# Substitutions in a minibinder against an actinomycete polyketide cyclase/dehydrase

The target is a polyketide cyclase/dehydrase/lipid transport protein from Actinomycetes.

Target sequence: MNVVLTGKLTVARPPEQAFELFTARGEERWVPGWQPRFPAPAPDDSAPGTVFETSADGRTTTWVVADRTPGRRVRYARVLPGVTAGTVTVELAEGAGGHSDVTVTYELTALTAAAEPELREFAAGYAGMLRHWSDAIAAALTEMDGGE

Starting binder sequence: MSPSVRAYRRLRRAARLFQRGKISRREFLRAYRAYLRASGLEDYSTEESFRAFLYFLFPPALERFRDD

Modelled complex:
Amino acid sequence: MNVVLTGKLTVARPPEQAFELFTARGEERWVPGWQPRFPAPAPDDSAPGTVFETSADGRTTTWVVADRTPGRRVRYARVLPGVTAGTVTVELAEGAGGHSDVTVTYELTALTAAAEPELREFAAGYAGMLRHWSDAIAAALTEMDGGE
Amino acid sequence: MSPSVRAYRRLRRAARLFQRGKISRREFLRAYRAYLRASGLEDYSTEESFRAFLYFLFPPALERFRDD
């Protein structure tokens, strides 16, 4: 089972600034509980070849930065062993009023038949997830501006 | 601050309180539904959608939610 899921959100920053929200460390600003761990030193955490790990629900995902165009695009390969593997691509374009139009694409393959129900549920909820991302990012940006 | 962002901030606080055992599962779900109403996402009110939401944004709350 393979899915290709594309959705869009708007970020209230120009692409060069908005890009920084989608790096491994940048996601800490708006994803509660996101704690990337770097097995090797990674001062540039979006450099192609960078490896990091995250954990959720007792499971560890390994991420590798596959490619990057600063301020415009970053692509991750990701593996959740025994569950899913694939890519996440974030692309940014200049939008209206100094905002960014952000396109997020998940391409995932279920690694076992037992993982297929979870992948179907992820696919069914994908558009809602991106709306949640948009509100989480907006909250974080307001807090940065307001000193919360 | 838009109503959806304000409701998201309340939901984020509810998630942290739930992780700490300070509010019930039902109180947490009420905050989620209030957020869905404020954001126009009532179609995402299923438990499956809520678990997916927690998985990405609030993983420790997901662990506790399944234990309750």

Nothing here is measured in a lab: the structures are computed, and each effect is judged from the predicted interface.

## Step 1: F56W/L57F

In the binder's third helix, F56 rests against the target's W133, and L57 against its V31 and H132. As far as binding goes, F56W/L57F is predicted to be beneficial, and it becomes the reference, the best design so far.

W56 reaches the target's F122 and M129, while F57 meets H132, W133 and A136 and makes a backbone hydrogen bond with G33. The larger rings probably fill this mostly nonpolar region better, though their contributions cannot be separated.

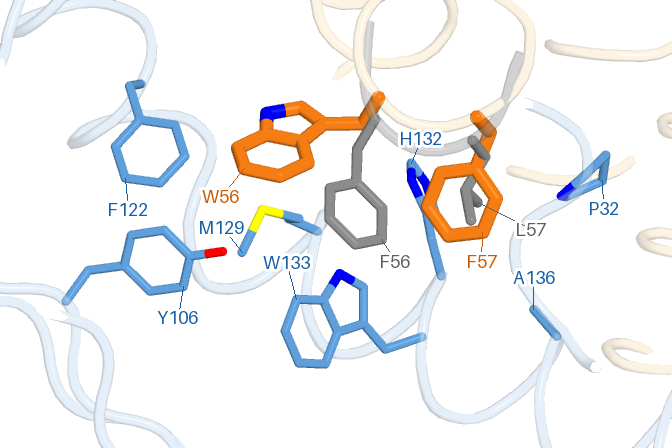
L57F and F56W near the target's F122, M129, H132 and W133, with old side chains gray, new ones orange and target residues blue. Each close-up shows one of several predicted models, with close polar atoms joined by dashes; only those that persist from model to model count as bonds in the text.

## Step 2: V5H/F57S/P59I

V5, in helix 1, touches the target's D135, A138 and A139. F57 sits against its H132, W133 and A136, and P59, in helix 4, against its A56. Here V5H/F57S/P59I sharply lowers predicted binding.

No reliable bound arrangement emerges. Losing the ring at 57 is one plausible cause, but three contact sites change at once.

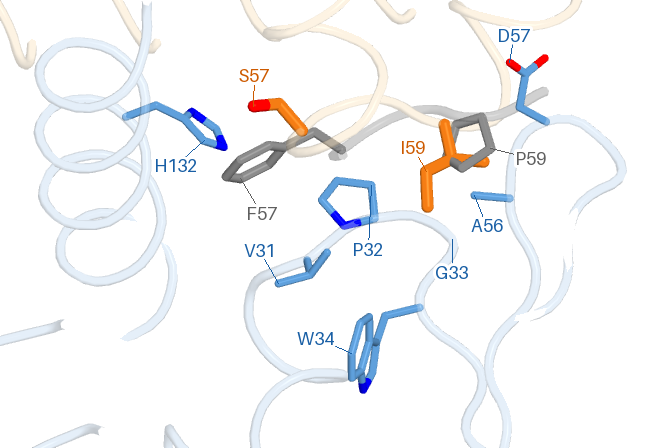
F57S and P59I near the target's V31, P32, A56 and H132.

## Step 3: S39A/Y44L/T46S

S39, in helix 2, lies against the target's R131 and hydrogen-bonds to it through the backbone. In the following loop, Y44 covers the target's G125 and G128, while T46 has no lasting contact. In the S39A/Y44L/T46S variant, predicted recognition improves, and all three substitutions are carried forward.

A39 keeps both interactions, L44 only grazes the glycines, and S46 stays free. These contacts do not explain the gain.

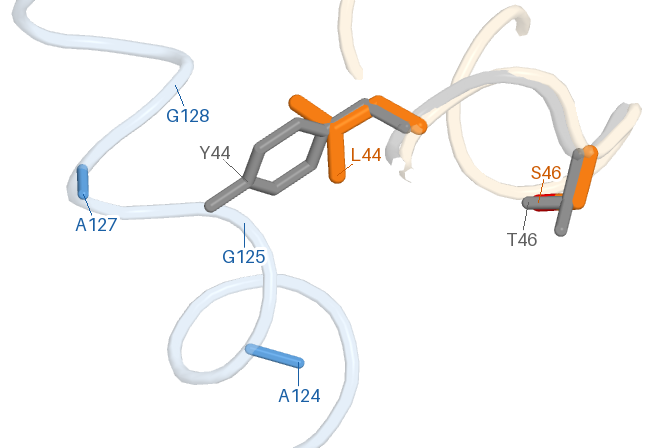
Y44L and T46S beside the target's A124, G125, A127 and G128.

## Step 4: R12D/Y35F/F53M

R12, in helix 1, touches the target's P32 and forms a salt bridge with its E143. Y35, in helix 2, contacts and hydrogen-bonds to the target's H132 and D135; F53, in helix 3, also meets H132. The R12D/Y35F/F53M variant's predicted affinity is far below the reference's.

Its placement on the target is uncertain. Aspartate could repel E143, and phenylalanine lacks tyrosine's hydrogen-bonding hydroxyl, so there are several suspects.

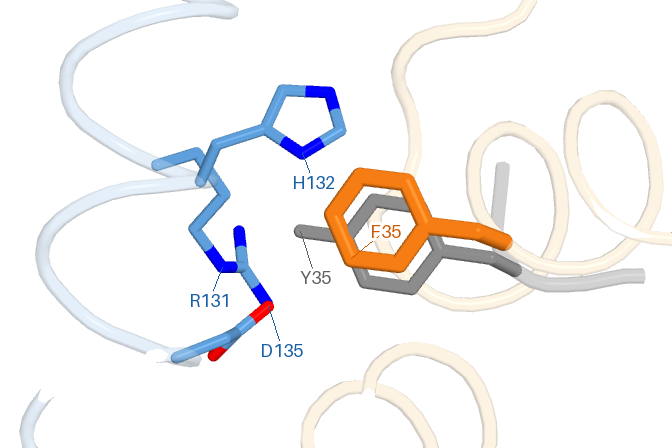
Y35F beside the target's R131, H132 and D135.

## Step 5: M1W/R12V

The binder's terminal M1 touches the target's T142, and R12 spans its P32 and E143. For binding, M1W/R12V is computed to be strongly detrimental.

W1 still reaches T142, but the short, uncharged V12 loses both partners. That makes position 12 the likelier cause, although it is not tested alone.

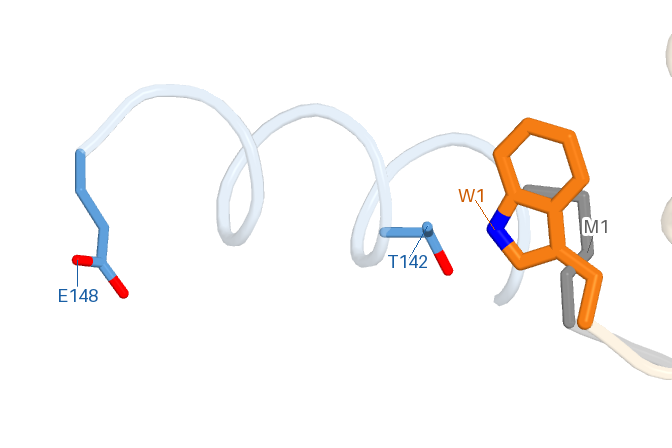
M1W near the target's T142 and E148.

## Step 6: Y35N/E48Y/F53H

Y35 hydrogen-bonds to the target's H132 and D135. In helix 3, E48 lies against the target's E121, and F53 against its H132. Here Y35N/E48Y/F53H greatly lowers modelled binding.

Y48 and H53 keep their partners, and H53 adds a hydrogen bond to H132. N35 loses steady contact, suggesting that asparagine is too short to do tyrosine's job.

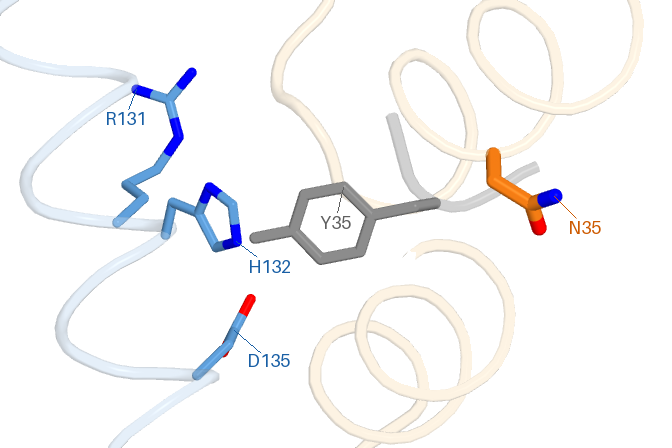
Y35N near the target's R131, H132 and D135.

## Step 7: R12S/F53G

R12 engages the target's P32 and E143, and F53 its H132. In the R12S/F53G variant, predicted recognition is far poorer than in the reference.

Neither small replacement holds on to the target, and the binder also loses R9's salt bridge and Y35's hydrogen bond to H132. Glycine may additionally loosen helix 3.

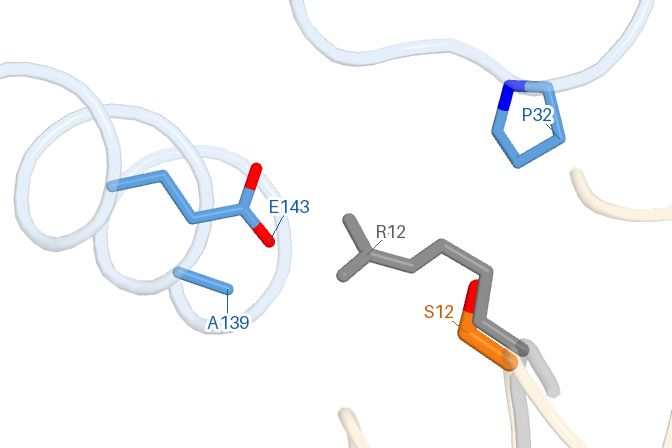
R12S near the target's P32, A139 and E143.

## Step 8: Y8F

Y8, in helix 1, lies across the target's D135, A136 and A139. The Y8F variant's expected affinity is lower than the reference's.

F8 keeps the first two contacts but loses A139, and the binder's W56 shifts from the target's F122 and M129 to W133. Only a hydroxyl is removed, so that group may help seat the binder, even without an evident hydrogen bond to the target.

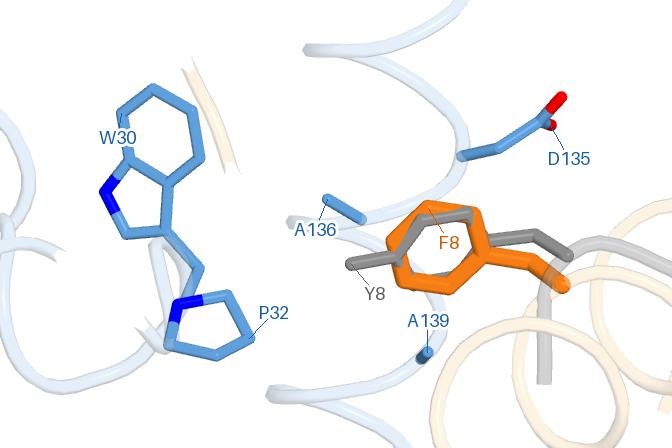
Y8F beside the target's D135, A136 and A139.

## Step 9: A52F

A52, in helix 3, has no persistent target contact. As far as predicted binding goes, A52F is about neutral, and the reference stands.

F52 reaches the target's E121 and F122, but the binder's Y35 loses its hydrogen bond to H132. Gain and loss may cancel: added contact need not improve a design.

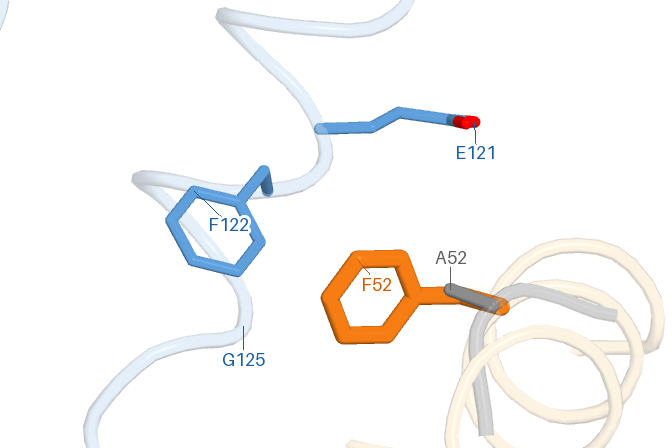
A52F beside the target's E121, F122 and G125.

## Step 10: R9I/F53Q/F58H

R9, in helix 1, touches the target's A139 and pairs with its E143. F53 meets the target's H132, and F58, in the loop after helix 3, its P32. Here R9I/F53Q/F58H keeps predicted binding roughly steady and is not adopted.

I9 retains A139 without the salt bridge, Q53 hydrogen-bonds to the backbone of the target's G125, and H58 stays on P32. Neither R9's charge nor F53's ring seems essential, which points toward positions 12 and 35 in steps 4, 6 and 7.

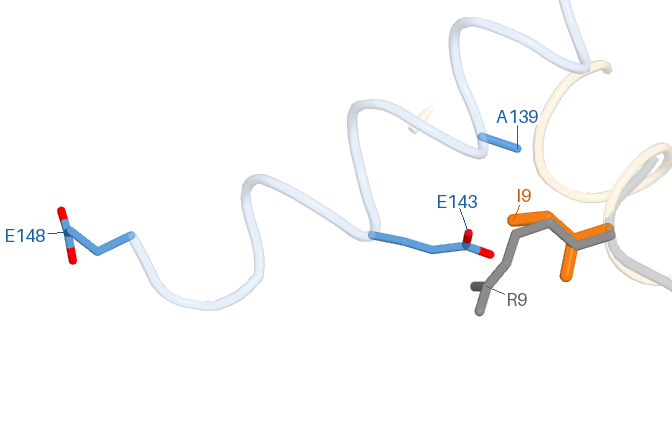
R9I near the target's A139, E143 and E148.

## Step 11: S4N/A39Q

S4, in helix 1, hydrogen-bonds to the target's R131 and D135, and A39 sits against that same R131. In the S4N/A39Q variant, computed recognition is much poorer than in the reference.

Q39 gains hydrogen bonds to both target residues, but N4 only brushes D135, and the binder's M1, V5 and R12 each lose a contact. Two larger side chains may crowd this spot and displace helix 1.

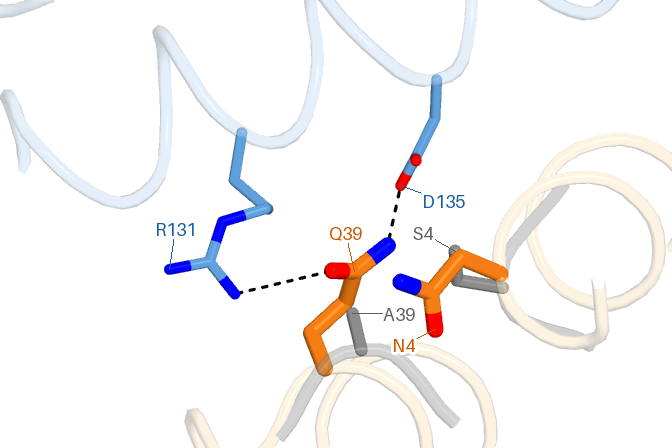
A39Q and S4N around the target's R131 and D135.

## Step 12: P60G

P60, in helix 4, makes no regular contact with the target. The P60G variant's predicted affinity is about the same as the reference's, and it is not kept.

G60 also stays clear of the target. The backbone hydrogen bond between the binder's F57 and the target's G33 disappears, apparently at little cost.

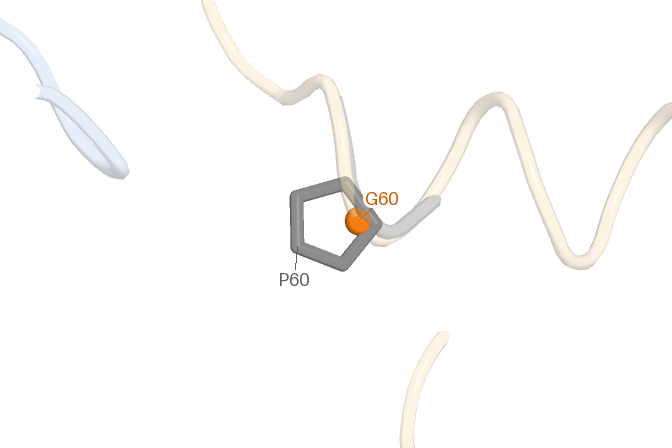
P60G, with no target residue close enough to be drawn.

## Step 13: L44R

The loop residue L44 only skims the target's G125 and G128. For binding, L44R is predicted to be beneficial, and it becomes the reference.

R44 forms a salt bridge with the target's E121, the likely source of this single substitution's gain. The binder's E48 now sits close to E121 too, and the positive charge may ease their repulsion.

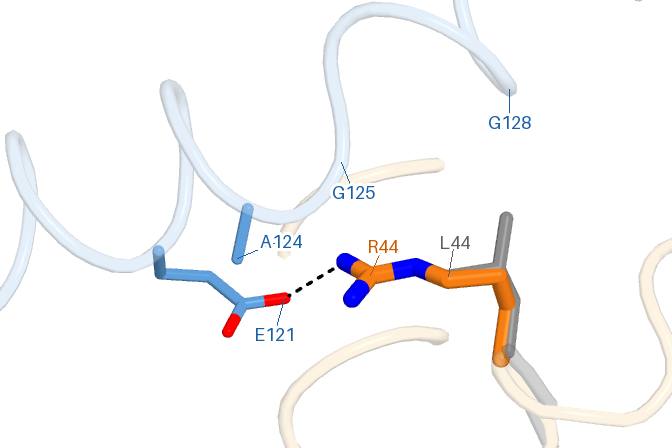
L44R near the target's E121, A124, G125 and G128.

## Step 14: Y55R/F57L

Y55, in helix 3, lies against the target's A56, D57 and R59, hydrogen-bonding to R59. F57 contacts the target's H132 and W133. Here Y55R/F57L lowers predicted binding.

R55 makes salt bridges with the target's D57 and E118 but approaches the positive R59, while L57 keeps only H132. Repulsion and lost aromatic packing may outweigh the new charge pairs.

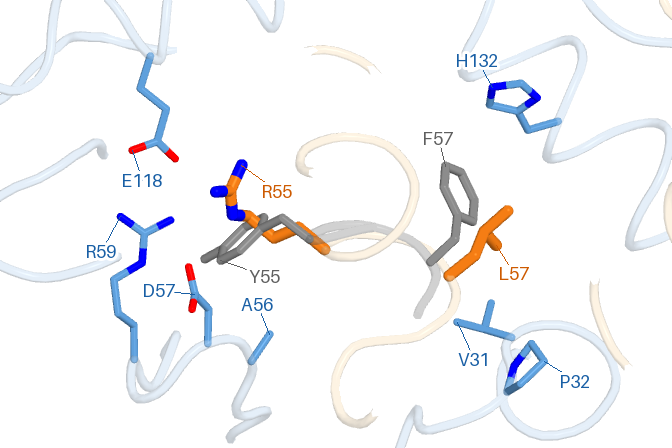
Y55R and F57L near the target's D57, R59, E118 and H132.

## Step 15: V5K/R12Y

V5 nestles against the target's D135, A138 and A139, and R12 engages its P32 and E143. In the V5K/R12Y variant, modelled recognition falls far below the reference's.

K5 keeps both alanines and hydrogen-bonds to the target's T142. Y12 retains P32 but cannot form the salt bridge, suggesting that bulk does not replace charge here, though K5 may share the blame.

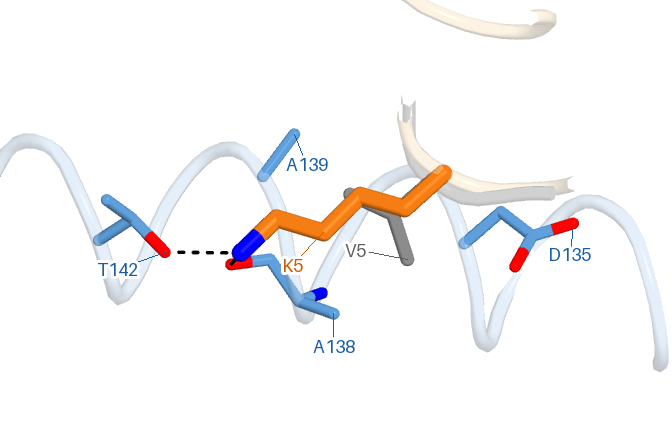
V5K beside the target's D135, A138, A139 and T142.

## Step 16: W56Y

W56, in helix 3, rests on the target's F122. The W56Y variant's expected affinity roughly matches the reference's, so tryptophan stays.

Y56 makes the same contact, suggesting that either aromatic side chain serves.

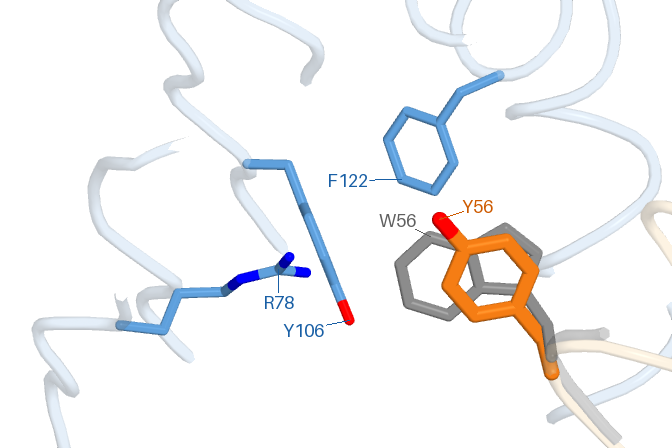
W56Y near the target's R78, Y106 and F122.

## Step 17: L29I/Y55R/F57L

L29, in helix 2, has no stable target contact. Y55 meets the target's A56, D57 and R59, and F57 its H132 and W133. For binding, L29I/Y55R/F57L is predicted to be detrimental.

I29 makes no steady contact either. R55 pairs with D57 but again sits near R59, and L57 loses W133. The echo of step 14 implicates the shared pair without separating its members.

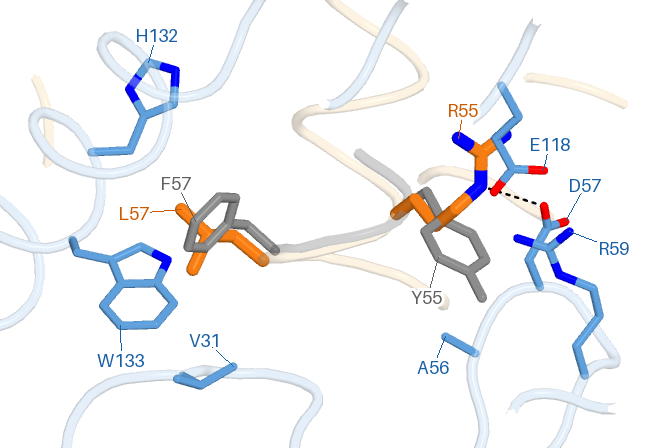
Y55R and F57L near the target's D57, R59, H132 and W133.

## What the predictions favor

The best design comes from step 13 and carries S39A/Y44R/T46S/F56W/L57F. Its interface is confidently modelled, and its predicted binding is far better than the starting binder's.

Final binder sequence: MSPSVRAYRRLRRAARLFQRGKISRREFLRAYRAYLRAAGLEDRSSEESFRAFLYWFFPPALERFRDD

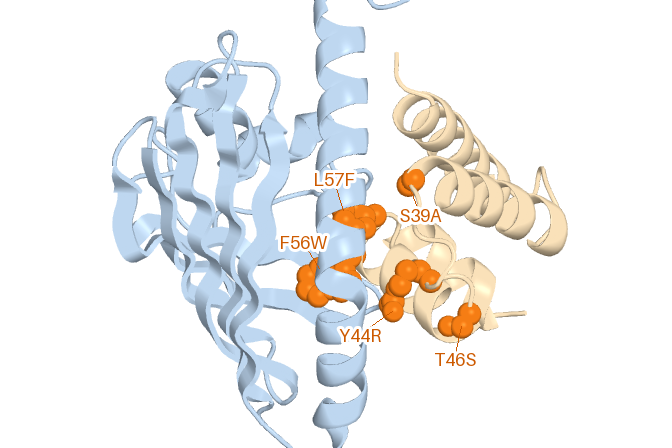
The whole final complex, with the target pale blue, the binder pale orange and side chains that differ from the start as orange spheres.

The predictions favor aromatic side chains on helix 3: tryptophan or tyrosine at 56 against the target's F122, phenylalanine at 57 against its H132 and W133, and tyrosine at 55 beside its R59. Along the target helix bearing R131 and D135, they favor the binder's Y8 and Y35, with compact residues at 4, 5 and 39.

Arginines at binder positions 12 and 44 pair with the target's E143 and E121. Every variant replacing R12 fares far worse, though each carries other substitutions. Only the preferences at 8 and 44, and the tolerance at 56, are isolated among these positions.

Binder positions 9, 52, 53, 58 and 60 tolerate some change. The predictions argue against removing R12's charge or the hydroxyls of Y8 and Y35, enlarging 4 and 39 together, and combining arginine at 55 with leucine at 57.